# Fitting a helical minibinder to MraZ

A tryptophan projects from a strand of the transcriptional regulator MraZ from Verrucomicrobiota, near a second tryptophan on a leucine-rich helix. This surface is the target for a 65-residue minibinder.

Target sequence: MPGLVVKADSMSPFMGEYRHRLEQNRVTLPGRWRQATTTKAFVLALWPVGVDQHLLALPPGWWAKLLSKTSEGELTDDELAATERVLGGSVAWVELDNAGRLALPEHMVSRAGIAGEVVLVGRLDKFELWEPQRYAEVLQESRKIASSVLKRLKI

Starting binder: SEEEEDNEAKAGLLIIAVVLSIRLKKRGLEKEAEEVIEVVVKAMEEGKSANEIGKALFKILEKVM

Folding the sequences together gives this model.
Amino acid sequence: MPGLVVKADSMSPFMGEYRHRLEQNRVTLPGRWRQATTTKAFVLALWPVGVDQHLLALPPGWWAKLLSKTSEGELTDDELAATERVLGGSVAWVELDNAGRLALPEHMVSRAGIAGEVVLVGRLDKFELWEPQRYAEVLQESRKIASSVLKRLKI
Amino acid sequence: SEEEEDNEAKAGLLIIAVVLSIRLKKRGLEKEAEEVIEVVVKAMEEGKSANEIGKALFKILEKVM
């Protein structure tokens, strides 16, 4: 595997789907994800904004890209203030502990509907955390949409 | 706990950094806006404390005041 070792600068470190039990609101990241990144922290967000259907975990590279593009800036002062208010209640700074676990803030876990078990879903450059039943329902709908897209692309 | 308080402070500093970056870009200060983003990214990569993040952001603010 020498020429295929995933390095700290991997472009798509988060692949796969993993089920874990939360232990004191902590969840272990898969070893493959931890090997693919050197970050010690993620920004955790309730997502979609205002819906709180799941949690979204954003590594530094993704977050830096988002921040650099938000100020192409057609936001009015009122729109910025509204966004600040929502972000203040909807994001958190979370860090990996020595065991490779993320400590999830209880209020965010509760608002995302996560109680005992969580599904970690890779989205290539970011990942999601879901209540398992809710994810199963969304995945069924996602499969229908993806099938339609692939048919349009002739495959 | 002190860890929880530090992380809450970092979340607040993240929001401040986002707002500051946007406002600096609106003023045409793109280099300084990028420096603000770099403080956040470096803190995430290296595990900086809230105090370290705040000091770094304050140095940028001093340059643009």
């Amino acid at each position: 595997m020498p020429g295929l070792v995933v390095k700290a600068d991997s472009m798509s470190p988060f692949m796969g789907e993993y089920r874990h039990r939360l232990e004191q609101n902590r969840v272990t990241l898969p070893g493959r994800w931890r090997q693919a990144t050197t970050t010690k922290a993620f920004v955790l967000a309730l997502w979609p904004v205002g819906v709180d259907q799941h949690l979204l975990a954003l590594p530094p590279g993704w977050w830096a890209k988002l921040l650099s593009k938000t100020s192409e800036g057609e936001l009015t002062d009122d729109e910025l203030a509204a966004t600040e208010r929502v972000l203040g209640g909807s994001v958190a700074w979370v860090e990996l502990d020595n065991a490779g676990r993320l400590a999830l803030p209880e209020h965010m876990v509760s608002r995302a509907g996560i109680a005992g078990e969580v599904v970690l879903v890779g989205r290539l450059d970011k990942f999601e955390l879901w209540e398992p039943q809710r994810y199963a329902e969304v995945l069924q709908e996602s499969r229908k949409i993806a099938s339609s897209v692939l048919k349009r692309l002739k495959i | 706990s002190e860890e929880e308080e530090d992380n809450e402070a970092k979340a607040g500093l993240l929001i401040i950094a986002v707002v500051l970056s946007i406002r600096l870009k609106k003023r045409g200060l793109e280099k300084e806006a990028e420096e603000v983003i770099e403080v956040v990214v470096k803190a995430m990569e290296e595990g900086k404390s809230a105090n370290e993040i705040g000091k770094a952001l304050f140095k940028i603010l001093e340059k643009v005041m």

Every structure and binding outcome here is computed, not measured. Each mutant is compared with the parent sequence, the best design so far. Changed residues belong to the binder, and the partners they touch belong to the target.

## 1. Ile15Val and Val18Leu

Problem: On binder helix 1, Ile15 rests against Leu87 and Val91, and Val18 against Leu67. Is the mutant with Ile15Val and Val18Leu a better binder than the parent sequence?

Solution: Yes, it is predicted to be far better, and both changes stay. Val15 keeps Leu87, Leu18 grazes Trp63 and Leu87, and binder Ala11, Lys25 and Val41 gain contacts. Redistributing hydrophobic bulk may seat the helix better.

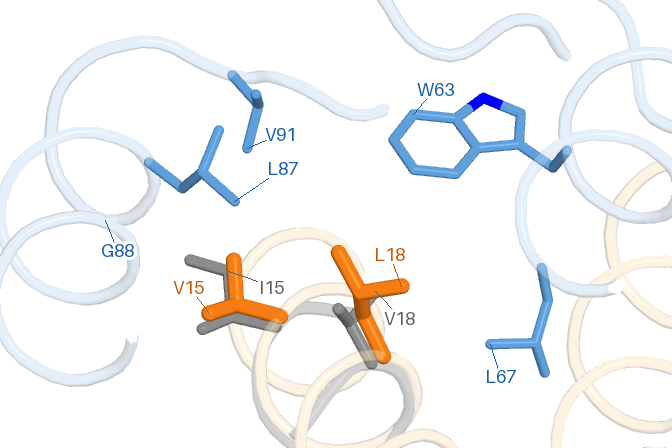
Ile15Val and Val18Leu near Trp63, Leu67 and Leu87, with old side chains gray, new ones orange and target residues blue. The close-ups each come from a single predicted structure, whose polar contacts are dashed; a bond that most other predictions lack is treated as absent in the text.

## 2. Ile37Val and Glu46Trp

Problem: On helix 2, Ile37 contacts Leu67, and Glu46 skims Lys40. What do Ile37Val and Glu46Trp do to binding?

Solution: They strengthen predicted binding and are carried forward. Both new residues keep the same partners, so the contacts leave the gain unexplained.

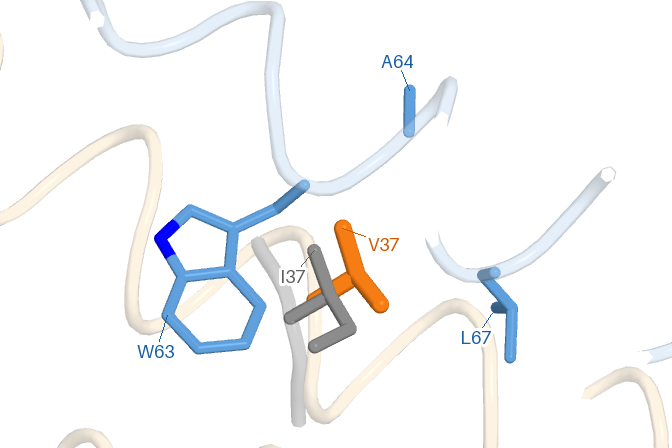
Ile37Val near Trp63, Ala64 and Leu67.

## 3. Met44Leu

Problem: Met44 on helix 2 nestles among Ala41, Phe42, Val43, Pro59, Pro60 and Trp93, while its backbone hydrogen-bonds to Thr39, Lys40 and Ala41. Is binding preserved, improved or reduced following Met44Leu?

Solution: Predicted binding is greatly reduced, and no reliable pose emerges. Branched leucine may adapt less readily than flexible methionine in this parent.

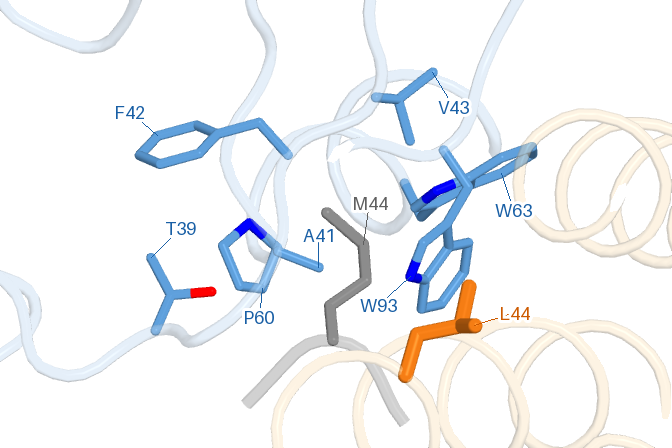
Met44Leu, laid onto the parent's pose, near Phe42, Pro60 and Trp93.

## 4. Val19Arg, Lys26Arg and Met44Phe

Problem: On helix 1, Val19 touches Leu80 and Glu84, and Lys26 hydrogen-bonds to the Leu75 backbone. Met44 fills its pocket. Can Val19Arg, Lys26Arg and Met44Phe be regarded as beneficial?

Solution: No, they are predicted to be highly detrimental. Arg19 and Arg26 form salt bridges with Glu84 and Asp77, but Phe44 lacks the backbone hydrogen bonds. Its rigid ring may hold the backbones apart.

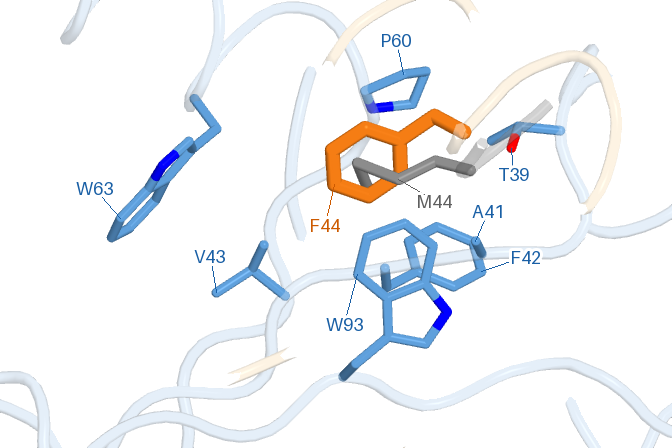
Met44Phe near Thr39, Ala41 and Trp93.

## 5. Leu14Pro and Met44Ile

Problem: Leu14 on helix 1 lies against Val43 and Trp63, which are near the pocket holding Met44. Is Leu14Pro with Met44Ile an upgrade?

Solution: No, it is a steep predicted downgrade, with no dependable pose. Proline disrupts helices, and isoleucine branches close to the backbone, so either could be responsible.

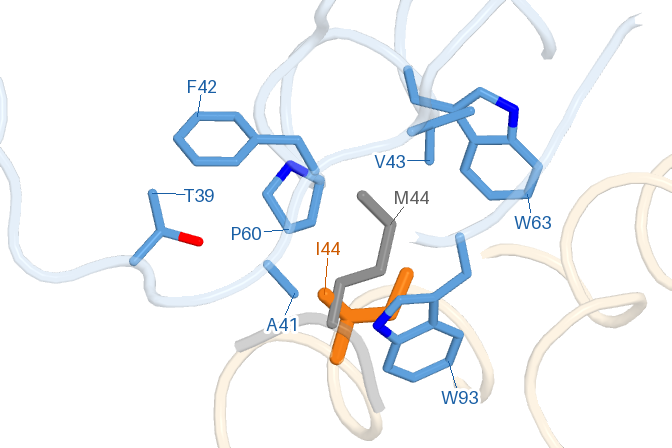
Met44Ile near Phe42, Val43 and Trp93.

## 6. Asn7Leu

Problem: Asn7, early in helix 1, only brushes Trp93 and Glu95. Which direction does binding move with Asn7Leu?

Solution: Downward, in the prediction. Leu7 contacts Glu95, but binder Met44 loses its backbone bonds to Lys40 and Ala41, suggesting a small shift in this parent's pose.

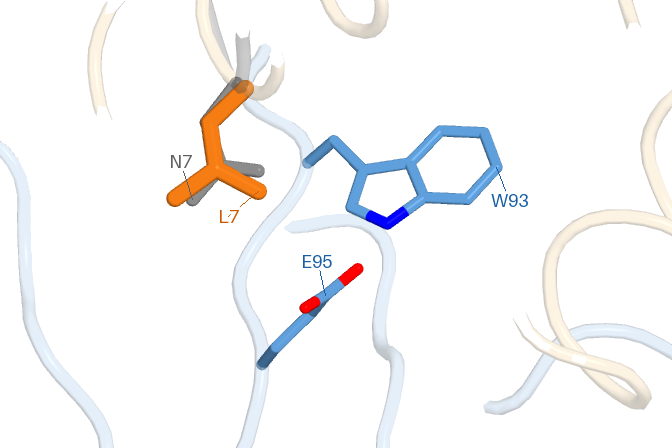
Asn7Leu beside Trp93 and Glu95.

## 7. Arg23Val and Lys25Trp

Problem: Late in helix 1, Arg23 leans on Leu80, and Lys25 touches Leu67 and hydrogen-bonds to its backbone. Do Arg23Val and Lys25Trp make a better binder?

Solution: No, the mutant is predicted to be poorer. Val23 hardly reaches Leu80, and Trp25 moves its packing and backbone bond to Ser71. Long, flexible side chains may suit this edge better.

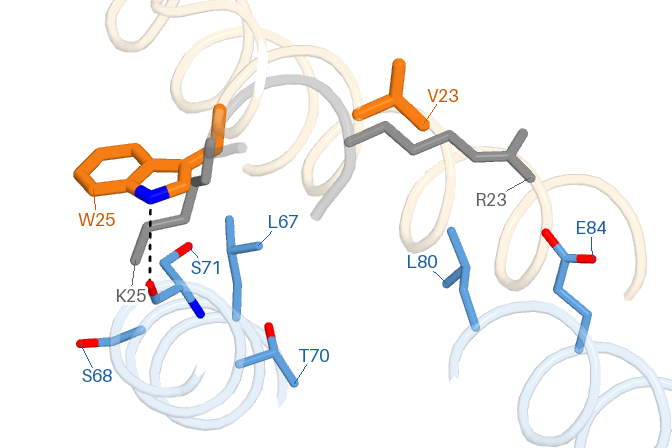
Lys25Trp and Arg23Val near Leu67, Ser71 and Leu80.

## 8. Glu3Asp and Arg23Val

Problem: Glu3, at the start of helix 1, sits near the like-charged Glu95, while Arg23 contacts Leu80. What do Glu3Asp and Arg23Val do to binding?

Solution: They sharply weaken predicted binding. Asp3 has no stable partner, and Val23 again only grazes Leu80. Lost packing may contribute, but hardly explains so large a drop.

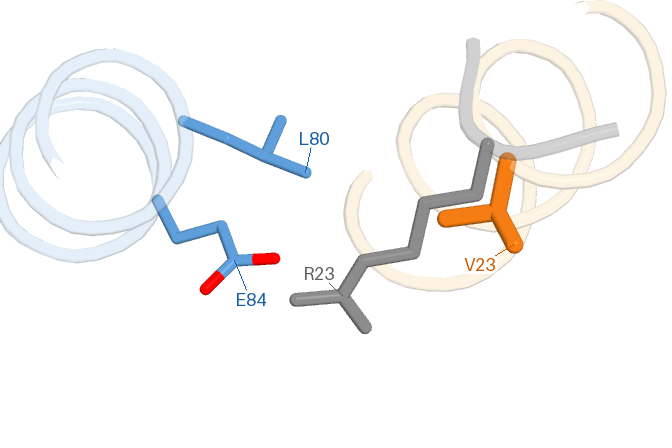
Arg23Val near Leu80 and Glu84.

## 9. Val40Ile

Problem: Val40 on helix 2 rests on Trp63. Is binding preserved, improved or reduced following Val40Ile?

Solution: Improved, by prediction, so Ile40 joins the parent sequence. It lightly touches Trp93, while binder Val19 loses Leu80. The extra carbon may fill space between the tryptophans, though the contacts show no clear gain.

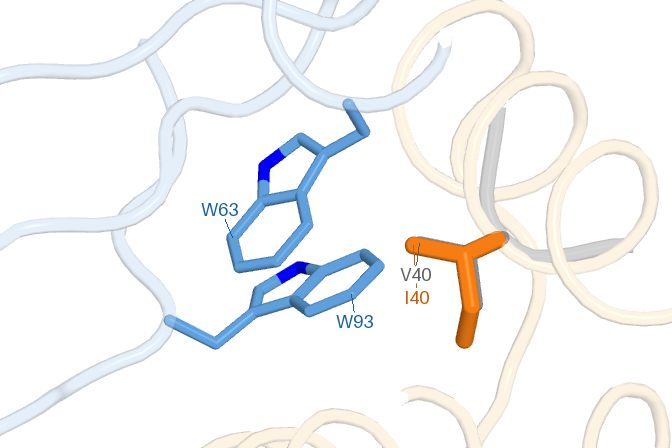
Val40Ile with Trp63 and Trp93.

## 10. Asp6Glu, Trp46Glu and Gly47Thr

Problem: Asp6 on helix 1 has no stable partner. Trp46 on helix 2 and Gly47 in the following loop skim Lys40. Are Asp6Glu, Trp46Glu and Gly47Thr beneficial?

Solution: No, they are predicted to be detrimental. Neither glutamate finds a partner, and Thr47 brushes Glu95. Binder Met44 loses its backbone bonds to Lys40 and Ala41, perhaps because replacing glycine strains the nearby turn.

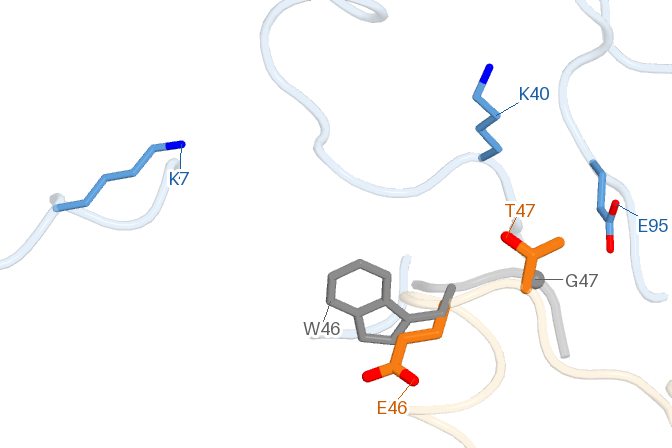
Gly47Thr and Trp46Glu near Lys40 and Glu95.

## 11. Ala33Met and Val37Ile

Problem: On helix 2, Ala33 grazes Leu67, and Val37 packs against it. Is Ala33Met with Val37Ile an upgrade?

Solution: No, it is a large predicted downgrade. Met33 skims Ser71 and Ile37 adds Ala64, but binder Leu18, Ile22 and Lys25 each lose a contact. Added bulk may lever helix 1 away.

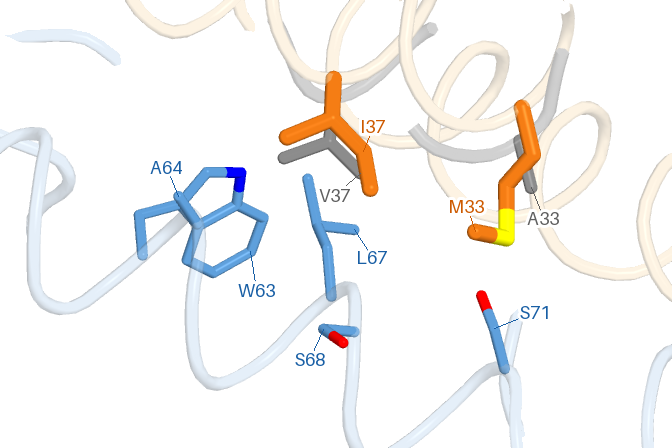
Val37Ile and Ala33Met near Ala64, Leu67 and Ser71.

## 12. Ala11Leu and Lys25Met

Problem: On helix 1, Ala11 sits against Ala92. Lys25 touches Leu67, Thr70 and Ser71 and bonds to the Leu67 backbone. Which direction does binding move with Ala11Leu and Lys25Met?

Solution: Predicted binding moves downward. Leu11 shifts to Val91, Met25 keeps only Ser71, and binder Leu14, Leu18 and Ile22 each lose a partner. Leucine may crowd the strand, and methionine cannot donate lysine's hydrogen bond.

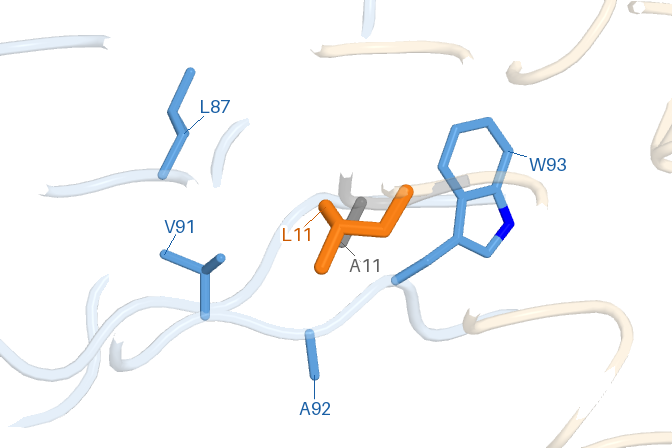
Ala11Leu near Val91, Ala92 and Trp93.

## 13. Leu18Met and Lys26Tyr

Problem: On helix 1, Leu18 contacts Trp63 and Leu66, and Lys26 bonds to the Leu75 backbone. Do Leu18Met and Lys26Tyr make a better binder?

Solution: No, the two designs are predicted to be on par, and the parent stays. Met18 touches Trp63 and Leu87, while Tyr26 packs against and hydrogen-bonds to Glu74. These look like even exchanges.

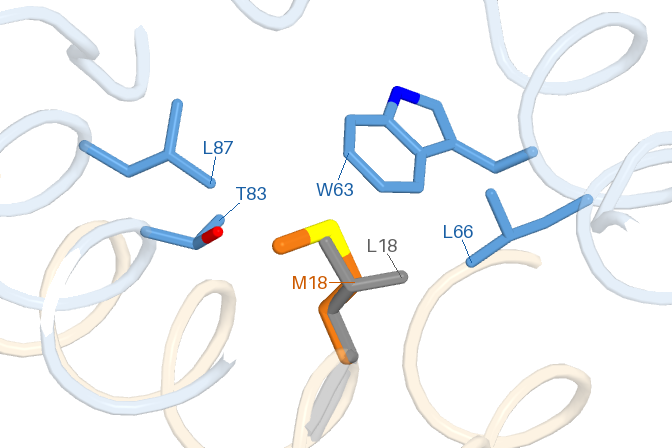
Leu18Met near Trp63, Leu66 and Leu87.

## 14. Asn7Leu, Val37Met and Met44Leu

Problem: Asn7 now touches Trp93, Val37 meets Leu67, and Met44 occupies its pocket with its backbone bonds intact. What do Asn7Leu, Val37Met and Met44Leu do to binding?

Solution: They strengthen predicted binding, and all are kept. Leu7 contacts Trp93 and Glu95, Met37 adds Trp63, and Leu44 retains the backbone bonds and all pocket partners except Pro59. Leu7 and Leu44 each fared poorly alone, so their fit probably depends on each other, Met37 or the inherited Ile40.

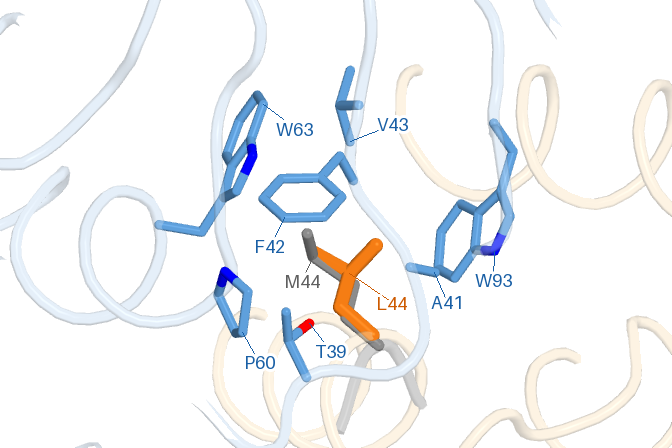
Met44Leu near Ala41, Trp63 and Trp93.

## 15. Ala33Tyr, Ile40Val and Leu44Met

Problem: On helix 2, Ala33 skims Leu67, Ile40 contacts Trp93, and Leu44 touches both tryptophans. Is binding preserved, improved or reduced following Ala33Tyr, Ile40Val and Leu44Met?

Solution: Greatly reduced, in the model. Tyr33 only grazes the target helix, Val40 switches to Trp63, and Met44 lacks that contact. Binder Lys25 loses its Leu67 bond, as in mutant 11, which suggests crowding at position 33 without isolating it.

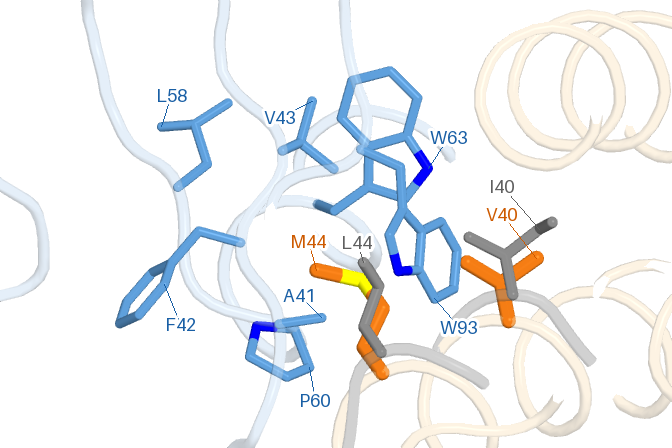
Leu44Met and Ile40Val near Val43, Trp63 and Trp93.

## 16. Lys26Tyr and Leu44Ile

Problem: Lys26 bonds to the Leu75 backbone and forms a salt bridge with Asp77, while Leu44 fills the pocket. Are Lys26Tyr and Leu44Ile beneficial?

Solution: No, they are predicted to be severely detrimental, leaving no trustworthy pose. Tyr26 was tolerated in mutant 13, so Ile44 is the likelier cause.

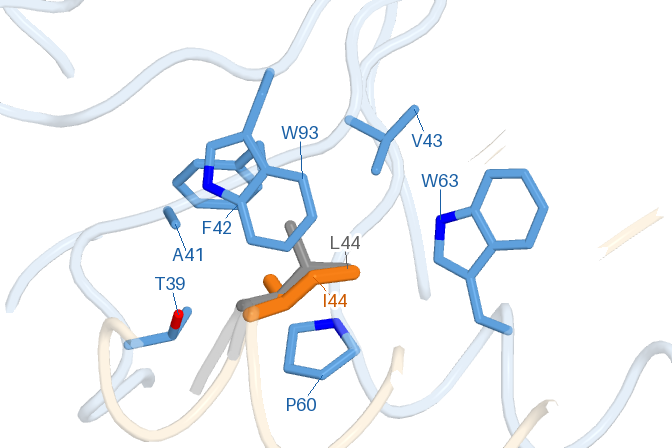
Leu44Ile near Ala41, Phe42 and Pro60.

## 17. Ala11Gly and Leu44Ile

Problem: Ala11 contacts Ala92, and Leu44 sits among Phe42, Val43 and the tryptophans. Is Ala11Gly with Leu44Ile an upgrade?

Solution: No, it is a major predicted downgrade, and the pose is uncertain. Glycine may loosen helix 1, but the recurring feature is Ile44, whose early branch may fit the pocket badly.

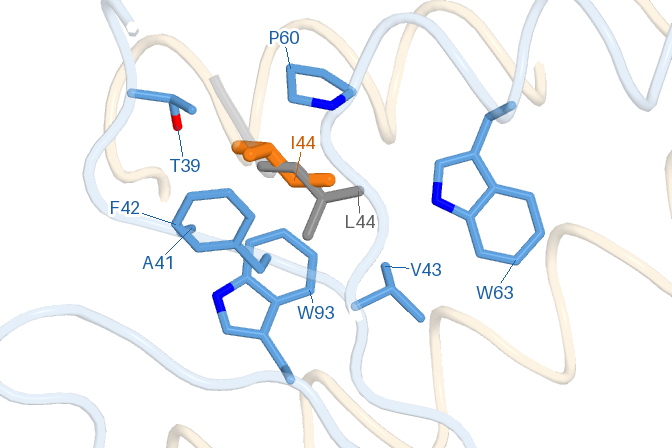
Leu44Ile near Val43, Trp63 and Trp93.

## 18. Leu14Ala and Met37Val

Problem: Leu14 touches Val43 and Trp63, and Met37 touches Trp63 and Leu67. Which direction does binding move with Leu14Ala and Met37Val?

Solution: Upward, by prediction, and both changes are kept. Ala14 meets both tryptophans, and Val37 retains Leu67. Binder Ala11 and Val15 gain Val91, and Leu18 regains Trp63, so smaller side chains may let helix 1 settle closer.

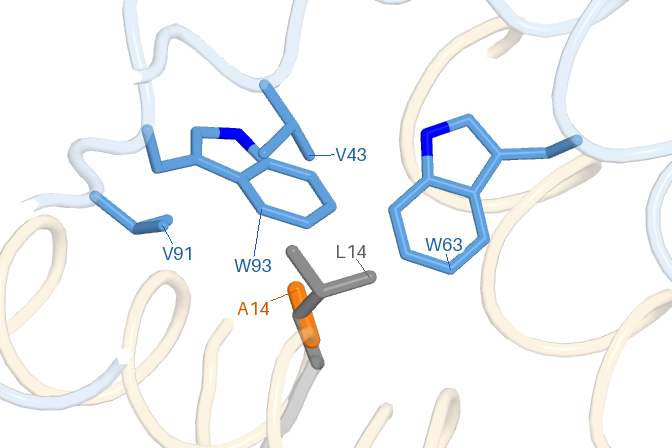
Leu14Ala near Val43, Trp63 and Trp93.

## 19. Ala43Val and Leu44Phe

Problem: On helix 2, Ala43 lies against Trp93, next to Leu44 in its pocket. Do Ala43Val and Leu44Phe make a better binder?

Solution: No, the mutant is predicted to be far poorer, with no convincing pose. Enlarging both residues probably overfills the space beside Trp93.

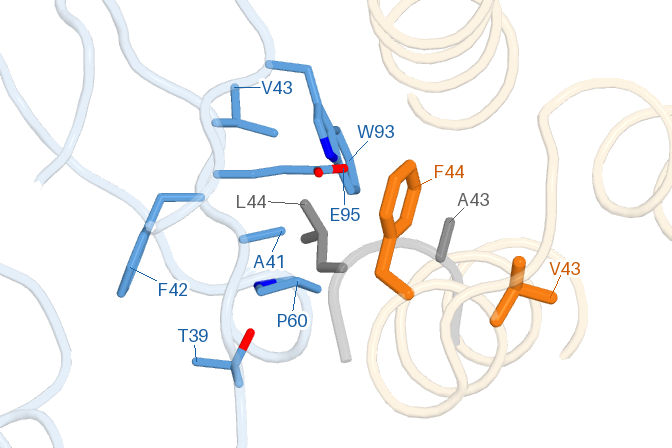
Leu44Phe and Ala43Val near Phe42, Pro60 and Trp93.

## What the target wants

The best design is mutant 18, which has a confidently modelled interface and is predicted to bind far better than the start. It carries Asn7Leu, Leu14Ala, Ile15Val, Val18Leu, Ile37Val, Val40Ile, Met44Leu and Glu46Trp.

Final binder: SEEEEDLEAKAGLAVIALVLSIRLKKRGLEKEAEEVVEVIVKALEWGKSANEIGKALFKILEKVM

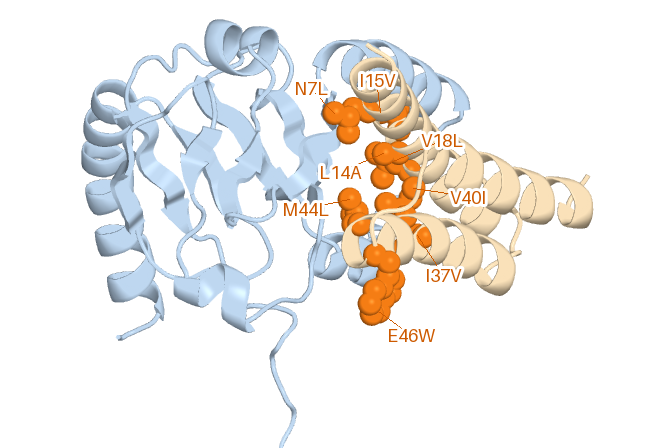
The final complex, with the target pale blue, the binder pale orange and side chains that differ from the start as orange spheres.

The predictions favor a closely fitted hydrophobic face over target Trp63 and Trp93. Binder position 44 anchors it, with leucine or methionine, depending on its neighbors, and backbone bonds to target Thr39, Lys40 and Ala41. Every mutant with isoleucine or phenylalanine there fares much worse, though always alongside other changes.

Around this anchor, the models favor alanine at binder positions 11, 14, 33 and 43, valine at 15 and 37, leucine or methionine at 18, and isoleucine at 40. Leu7 works only in combination. At the edge, long basic residues appear useful: binder Arg23 covers target Leu80, while Lys25 and Lys26 reach the target backbone, although tyrosine can be tolerated at 26.

The predictions argue against added bulk at binder positions 11, 33 and 43, proline or glycine within helix 1, and extra salt bridges that come at the expense of the anchor's backbone bonds.